# Designing a minibinder against an Spx/MgsR family regulator

The target was a transcriptional regulator of the Spx/MgsR family from Thiotrichaceae, or possibly one domain of it.

Target sequence: MIILYGISQCDTVRQARQWLDERAIAYTFHDWRQQGLNPVQLRAWVDEWGWENLVNRRSATWRNLPAITREKMDESLALAVMEDQPTLIKRPLLELGSRRLLGFDAAQWTRLFQN

Starting minibinder, 94 residues: QPEFSDEELKKLAEEAIEKAEALVKSGDSEESAKSLKELKKLLIRLIIYMSRRKESTKDKDKKERLRQPDDLLERLIEIYKLLEELERRLREEQ

This is the structural model for those sequences.
């Protein structure tokens, strides 16, 4: 089972979907904006990668946060902000059975799917 | 009319901080995990709301906004973290 998470309007998500479609790889897409973000699942991702790796510091969402919120951020606050504003989360996120990949990198994915 | 004026938000935030400080300092025995959890929820919602209220006023009031909202936001974040530590310790004890 392959599940791709993200926000459909995001360019990197569109690129990942195109990459999968071109290779006829079957997957389910979950849009956080339309279908919601599952807090239990978000906790599992934070446990796996750490909140620092999940937070997209290049996003407008990060830059628009007050400086004190960015400076004082920790796991608990990051979870709350990511739930409120999913555009803070690095995307796409790919689940391949028990494995998870954060972000889209065509070269990395080509090596992983090696066909 | 905005749902919360700056004065209303400040008042609500200060009341939440006062309640949280009382819980942390503990003169009140029998505080339940539910009361602590509900106060944490209020604090996190205030922190998020204030974090999103980036440009409700014009840039010419930047100094006043920076001195007032940043100080209050910092206090909310600090007390929220203290409540998290208290909740963790209570869970471990019993």
């Amino acid at each position: 089972m392959i599940i791709l998470y993200g926000i459909s309007q995001c360019d990197t998500v569109r690129q990942a979907r195109q990459w999968l479609d071109e290779r006829a790889i079957a997957y389910t897409f979950h849009d956080w904006r339309q279908q919601g973000l599952n807090p239990v699942q978000l906790r599992a991702w934070v446990d796996e990668w750490g909140w620092e790796n999940l937070v997209n510091r290049r996003s407008a969402t990060w830059r628009n946060l007050p400086a004190i919120t960015r400076e004082k951020m920790d796991e608990s606050l990051a979870l709350a902000v990511m739930e409120d504003q999913p555009t803070l989360i690095k995307r796409p996120l790919l689940e391949l059975g028990s494995r998870r990949l954060l972000g889209f990198d065509a070269a990395q994915w080509t090596r992983l799917f090696q066909n | 009319q905005p749902e919360f004026s700056d004065e209303e938000l400040k008042k609500l935030a200060e009341e939440a901080i006062e309640k949280a400080e009382a819980l942390v300092k503990s003169g009140d025995s029998e505080e339940s995990a539910k009361s602590l959890k509900e106060l944490k929820k209020l604090l996190i919602r205030l922190i998020i709301y204030m974090s999103r209220r980036k440009e409700s006023t014009k840039d010419k009031d930047k100094k006043e906004r920076l001195r007032q909202p940043d100080d209050l936001l910092e206090r909310l974040i600090e007390i929220y973290k203290l409540l998290e530590e208290l909740e963790r310790r209570l869970r471990e004890e019993q």

The site spanned helices and loops from Asn64 to Gln85 of the target. It mixed nonpolar residues (Pro66, Ile68, Leu77, Ala80, Val81) with hydroxyl groups (Thr69, Ser76) and charges (Lys72, Asp74, Asp84). The starting binder met it with helices 2 and 3.

All structures and outcomes here came from computation, and none from experiment. Each step made its swaps in the current lead, the best binder up to that point.

## 1. Ile48→Trp/Ile77→Gln/Tyr80→Gln

In the prediction, the Ile48→Trp/Ile77→Gln/Tyr80→Gln mutant looked like a large setback. Binder Ile48 had rested against target Ala80, Val81 and Asp84, and binder Ile77 against target Lys72 and Leu77, while binder Tyr80 had hydrogen-bonded to target Ser76. The variant could not be placed reliably. Extra bulk at one nonpolar contact and a polar amide at another were plausible causes.

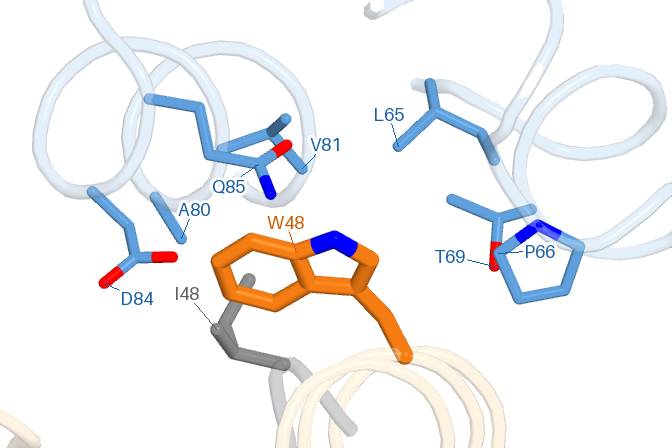
Ile48→Trp, with the old side chain in gray, the new one in orange and target residues, including Ala80, Val81 and Asp84, in blue. These views use one predicted model apiece and draw its polar contacts as dashes; a bond that most other predictions lack is treated as absent in the text.

## 2. Asp70→Glu/Glu74→Val/Tyr80→Met

Owing to Asp70→Glu/Glu74→Val/Tyr80→Met, the modelled complex weakened. Binder Asp70 had made no lasting contact, but binder Glu74 had leaned on target Ile68 and Lys72. Valine removed a negative charge beside that lysine, and methionine lacked the hydroxyl that suited target Ser76. Either loss may have mattered, though the new binding mode was uncertain.

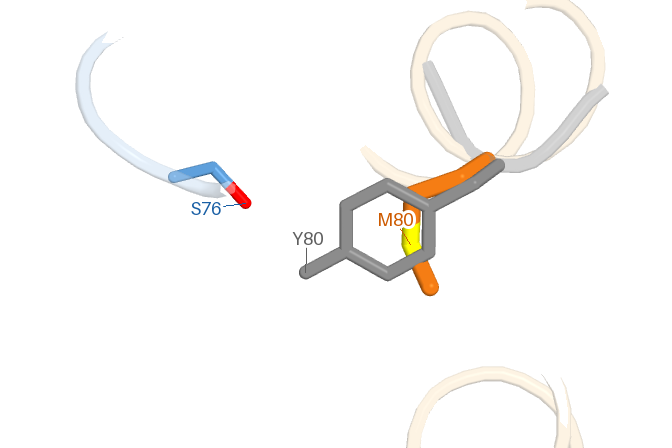
Tyr80→Met beside target Ser76, with the variant overlaid on the earlier design's pose.

## 3. Ile77→Val/Glu78→Phe

The predicted affinity with Ile77→Val/Glu78→Phe trailed far behind that of the current lead. Valine shortened the side chain that had reached target Lys72 and Leu77, and phenylalanine could not keep binder Glu78's salt bridge to the same lysine. No dependable structure emerged, and the two effects could not be separated.

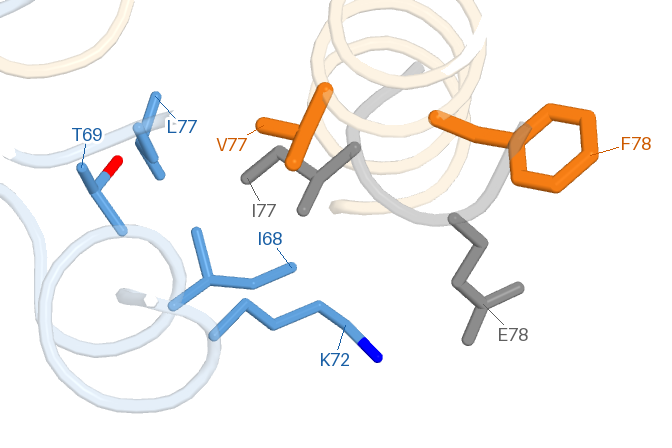
Ile77→Val/Glu78→Phe with target Ile68, Thr69, Lys72 and Leu77.

## 4. Ser51→Phe/Lys54→Met/Ile77→Tyr

With Ser51→Phe/Lys54→Met/Ile77→Tyr, the binder was predicted to hold the target far less avidly. Binder Ser51 had tucked against target Pro66 and hydrogen-bonded to target Thr69, whereas Lys54, in a binder loop, had no regular partner. The variant's position was unresolved. Phenylalanine had no hydroxyl to offer, and rings at binder positions 51 and 77 may have crowded the interface.

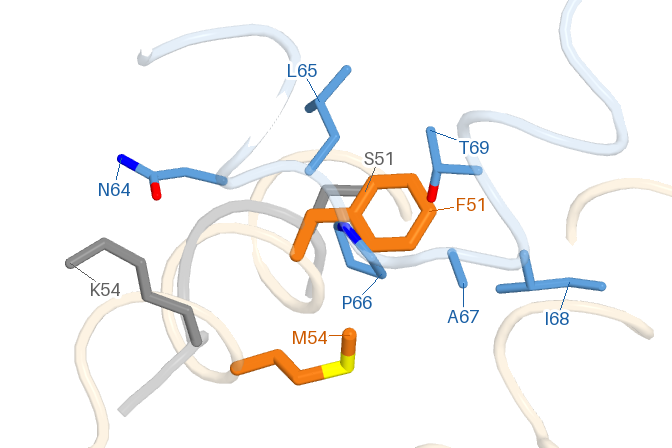
Ser51→Phe/Lys54→Met near target Asn64 through Thr69, with the variant overlaid on the earlier design's pose.

## 5. Ile44→Leu/Asp70→Met/Ile77→Tyr

Ile44→Leu/Asp70→Met/Ile77→Tyr was expected to weaken binding, so the starting design remained the current lead. Binder Ile44 had touched target Ala80, and binder Asp70 had no consistent contact. Again no trustworthy arrangement was found. The tyrosine shared with step 4 may have fitted poorly by target Lys72 and Leu77, but neither step tested it alone.

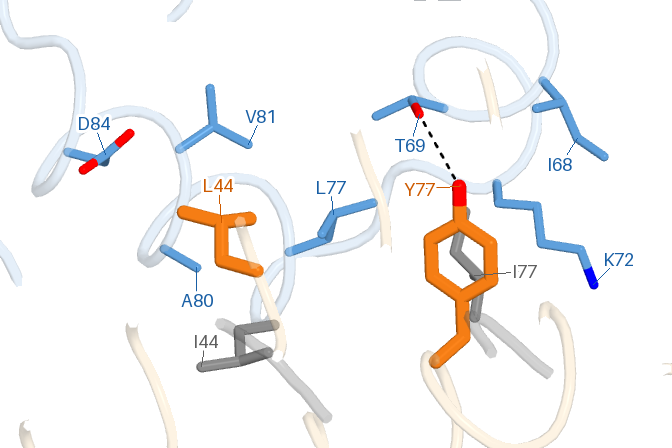
Ile44→Leu/Ile77→Tyr with target residues including Lys72, Leu77 and Ala80.

## 6. Leu43→Met/Glu87→Met

According to the prediction, the Leu43→Met/Glu87→Met variant bound better than the current lead, and both swaps were carried forward. Neither position, in helices 2 and 3 respectively, steadily touched the target before or after, so direct contacts did not explain the gain.

Elsewhere, binder Ile47 gained contact with target Leu77, and binder Tyr80 traded its hydrogen bond to target Ser76 for packing and a hydrogen bond with target Asp74. Binder Ile44 left target Ala80, and binder Glu78 lost its salt bridge to target Lys72, suggesting that this bridge was dispensable. The flexible methionines may have let the helices settle differently.

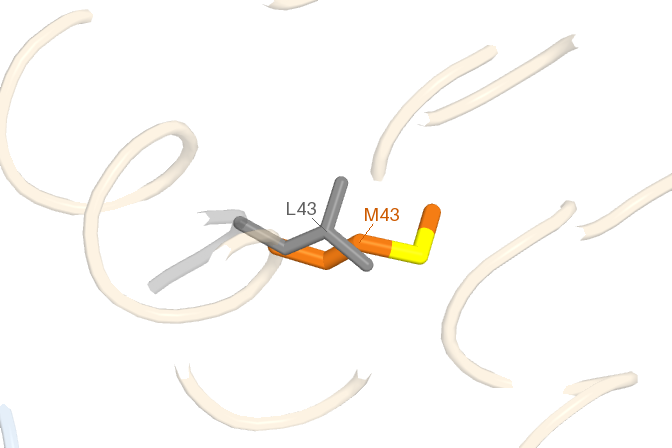
Leu43→Met, with no target residue near enough to be drawn.

## 7. Ile48→Tyr/Lys81→Asp/Glu84→Thr

As modelled, the Ile48→Tyr/Lys81→Asp/Glu84→Thr mutant looked like a long stride backward. The binder sat differently, with its Tyr48 against target Leu65, Thr69, Val81 and Asp84 and hydrogen-bonded to target Asp84 and Gln85, but no longer on target Ala80.

Binder Lys81 had lain against target Lys72, hydrogen-bonded to its backbone and formed a salt bridge with target Asp74. Binder Glu84, though near that same acid, had hydrogen-bonded to target Ser76. Neither replacement kept a stable contact. Reversing the lysine's charge probably cost more than the tyrosine's new bonds returned.

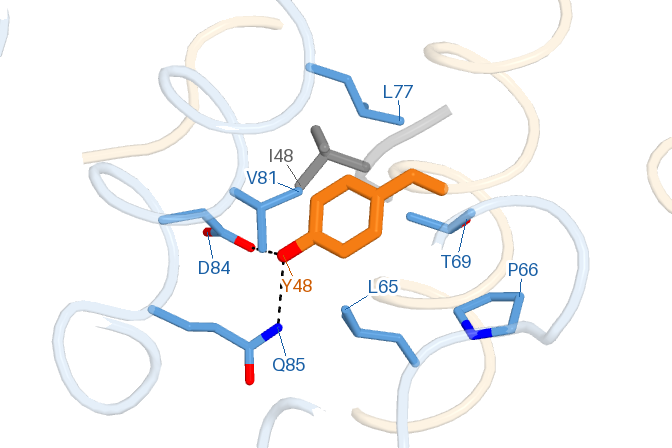
Ile48→Tyr with target residues including Leu65, Thr69, Val81, Asp84 and Gln85.

## 8. Ile48→Met/Tyr80→His

Owing to Ile48→Met/Tyr80→His, the computed complex grew weaker. Binder Met48 kept the contacts with target Ala80, Val81 and Asp84. Binder His80 still touched target Leu77 and hydrogen-bonded to target Asp74, adding a bond to target Ser76, but it no longer packed against the aspartate. The smaller ring or the floppier methionine may have fitted less snugly, despite the extra hydrogen bond.

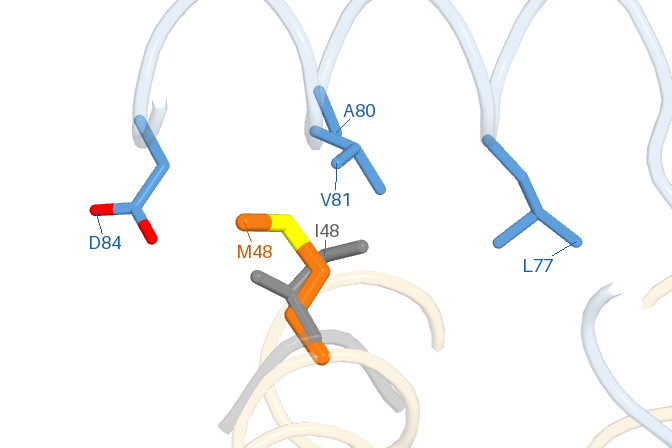
Ile48→Met with target Leu77, Ala80, Val81 and Asp84.

## 9. Arg52→His/Glu55→Tyr/Leu73→Met

The computed affinity conferred by Arg52→His/Glu55→Tyr/Leu73→Met fell far short of the current lead's. Binder Arg52 had formed a salt bridge with target Asp84, binder Glu55 had touched target Asn64, and binder Leu73 had covered target Pro66 and Ile68. The new contacts could not be established. Histidine, shorter than arginine and mostly neutral, was unlikely to preserve the bridge, though all three swaps may have contributed.

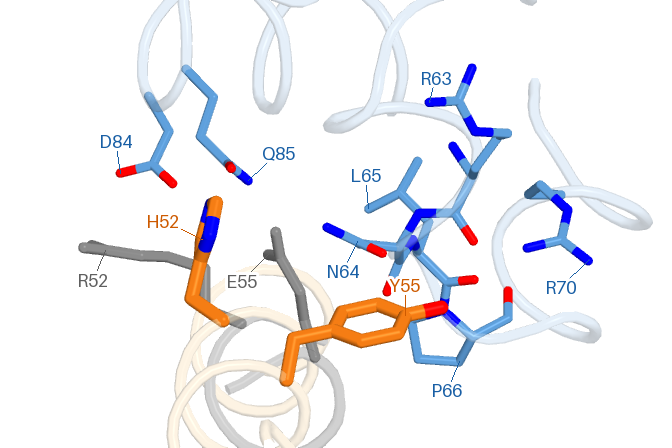
Arg52→His/Glu55→Tyr near target residues including Asn64 and Asp84, with the variant overlaid on the earlier design's pose.

## 10. Glu55→Leu/Leu73→Met/Lys81→Trp

With Glu55→Leu/Leu73→Met/Lys81→Trp, the modelled binder gripped the target much less avidly and had no well-defined placement. Tryptophan could not reproduce binder Lys81's charge pairing with target Asp74, which was one likely cost. The other swaps may have disturbed the contacts with target Asn64, Pro66 and Ile68.

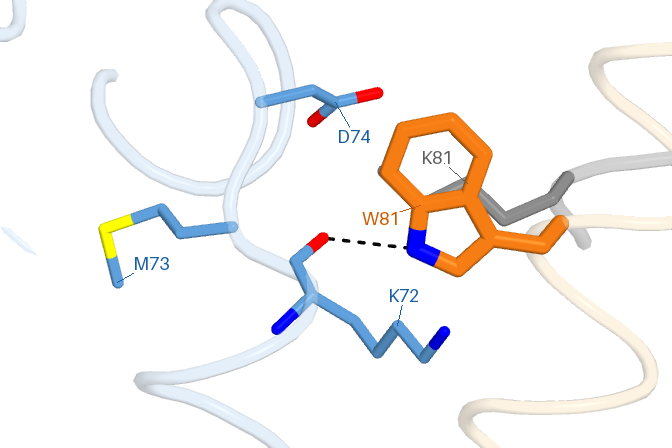
Lys81→Trp with target Lys72, Met73 and Asp74.

## 11. Ile48→Val/Glu55→Thr/Arg65→Tyr

Ile48→Val/Glu55→Thr/Arg65→Tyr was expected to improve binding, and the variant became the current lead. Binder Val48 still met target Ala80, Val81 and Asp84. Binder Thr55 gave up the contact with target Asn64, and binder position 65 had no persistent partner in either form. Valine kept isoleucine's branched shape with one carbon fewer, which may have suited the patch, but the contacts did not reveal which swap helped.

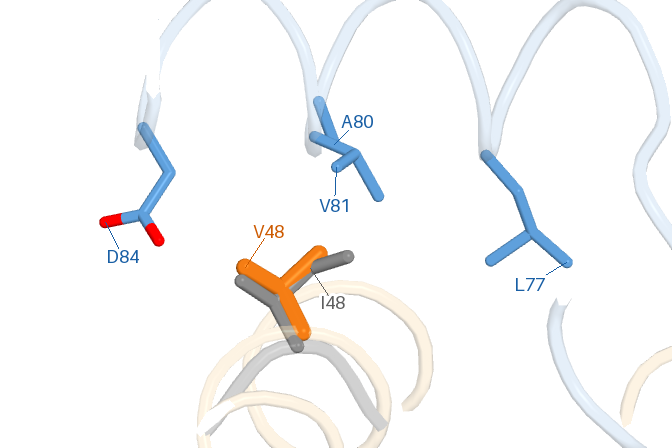
Ile48→Val with target Leu77, Ala80, Val81 and Asp84.

## 12. Val48→Ala/Asp61→Gly/Ile77→Phe

According to the prediction, the Val48→Ala/Asp61→Gly/Ile77→Phe variant bound worse than the current lead. Binder Ala48 reached target Ala80 and Val81 but lost target Asp84. Binder Phe77 kept isoleucine's contacts with target Ile68, Thr69 and Lys72 and added target Leu77, which binder Tyr80 ceased to touch.

Binder Ile44, Ser51 and Arg52 gained packing against target Ser76, Thr69 and Gln85 respectively, apparently without making up the difference. Binder position 61 made no regular contact, although glycine may have loosened helix 3.

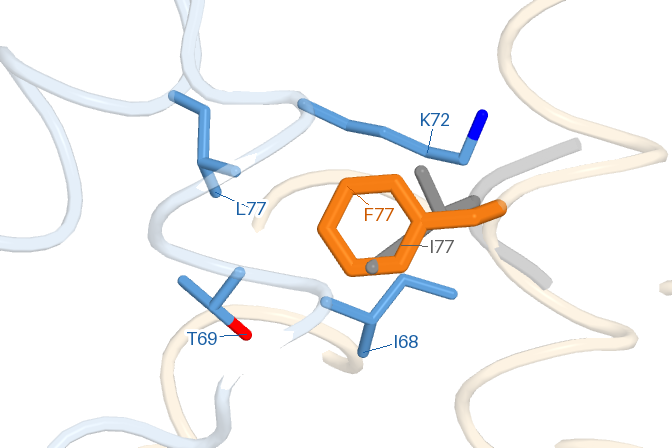
Ile77→Phe with target Ile68, Thr69, Lys72 and Leu77.

## 13. Val48→Ala/Ile77→Phe

The Val48→Ala/Ile77→Phe mutant also looked like a setback in the prediction, so the glycine of step 12 was not needed for a loss. Binder Ala48 touched only target Ala80, and binder Phe77 again took over target Leu77 from binder Tyr80. Binder Lys81 lost its packing and backbone hydrogen bond with target Lys72, while binder Ser51, Arg52 and Thr55 gained packing against target Thr69, Gln85 and Asn64 respectively. Alanine may have been too small, the ring may have displaced its neighbours, or both.

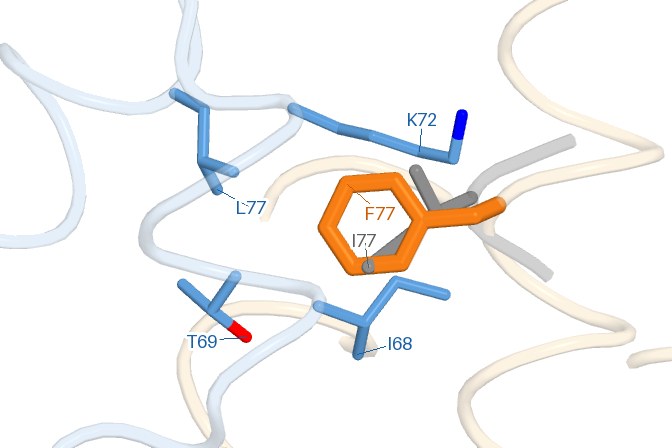
Ile77→Phe beside target Ile68, Thr69, Lys72 and Leu77.

## 14. Val48→His/Ser51→Trp/Lys81→Leu

Owing to Val48→His/Ser51→Trp/Lys81→Leu, the predicted complex weakened sharply, and its geometry was unclear. Histidine brought a polar ring to the position facing target Ala80 and Val81, tryptophan replaced the small hydrogen-bonding partner of target Thr69, and leucine removed the charge opposite target Asp74. Any of these could have hurt.

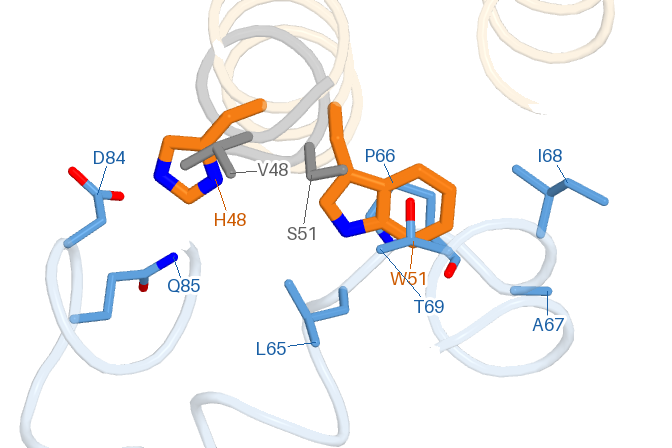
Val48→His/Ser51→Trp near target residues including Pro66, Thr69 and Asp84, with the variant overlaid on the earlier design's pose.

## 15. Val48→Lys/Arg52→Tyr

The expected affinity with Val48→Lys/Arg52→Tyr trailed the current lead's by a wide margin, with no credible bound structure. Tyrosine could not maintain binder Arg52's salt bridge to target Asp84. Lysine offered a substitute charge nearby, but at a position facing nonpolar target Ala80 and Val81, where burying it was probably costly.

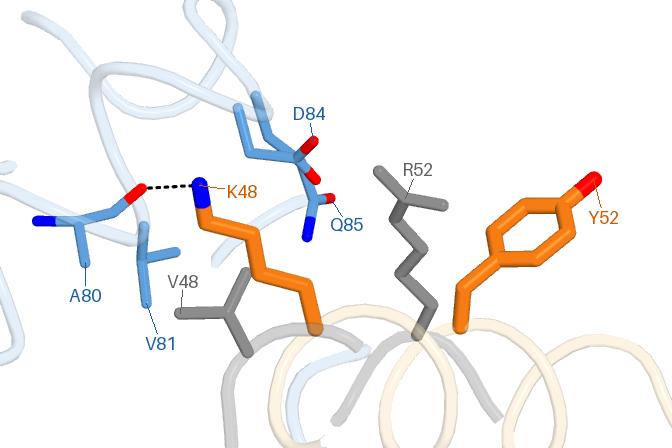
Val48→Lys/Arg52→Tyr with target Ala80, Val81, Asp84 and Gln85.

## 16. Tyr80→Val/Lys81→Leu

With Tyr80→Val/Lys81→Leu, the design was computed to bind far less avidly and could not be located firmly on the target. Binder Tyr80 and Lys81 had both engaged target Asp74, by a hydrogen bond and a salt bridge, while resting on target Leu77 and Lys72 respectively. Hydrocarbon side chains could supply neither polar interaction, which likely left the aspartate unpartnered.

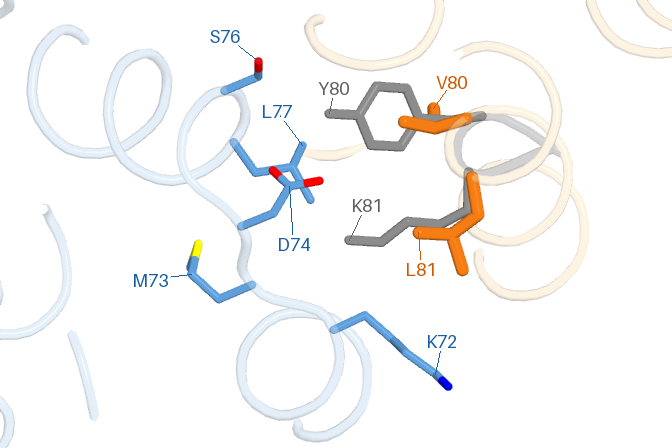
Tyr80→Val/Lys81→Leu near target residues including Lys72, Asp74 and Leu77, with the variant overlaid on the earlier design's pose.

## The final design

The best design came from step 11 and carried Leu43→Met/Ile48→Val/Glu55→Thr/Arg65→Tyr/Glu87→Met. It was predicted to bind far better than the start, with a confidently modelled interface. Of its swapped residues, only Val48 consistently touched the target.

Final sequence: QPEFSDEELKKLAEEAIEKAEALVKSGDSEESAKSLKELKKLMIRLIVYMSRRKTSTKDKDKKEYLRQPDDLLERLIEIYKLLEELMRRLREEQ

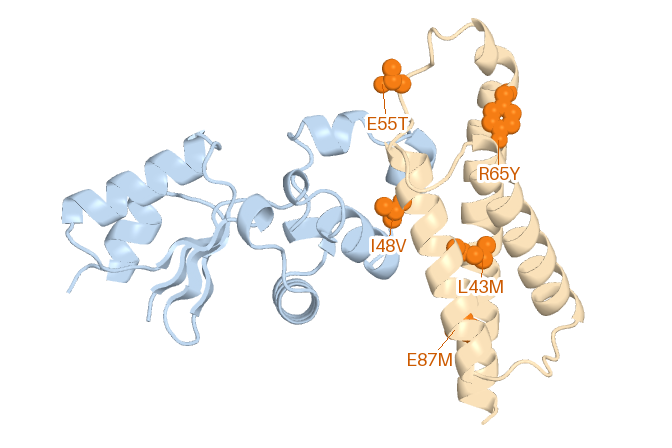
The final complex, with the target in pale blue, the binder in pale orange and side chains that differ from the start as orange spheres.

## What this target wanted from a binder

Because swaps always came in groups, preferences at single positions were inferences. On binder helix 2, the predictions favored a modest, branched nonpolar residue at 48 (valine or isoleucine) against target Ala80 and Val81, a small hydroxyl side chain at 51 for target Thr69, and arginine at 52 for target Asp84. Binder Ile44 and Ile47 covered target Leu77.

On helix 3, they favored leucine at 73 over target Pro66 and Ile68, isoleucine at 77 against target Ile68, Thr69 and Lys72, and tyrosine at 80 with lysine at 81 to partner target Asp74.

The predictions disfavored variants that put rings at binder positions 48, 51 or 77, or removed the positive charges facing the target's aspartates, and extra contacts alone did not guarantee a gain. They favored keeping the central chemistry intact while varying the positions around it.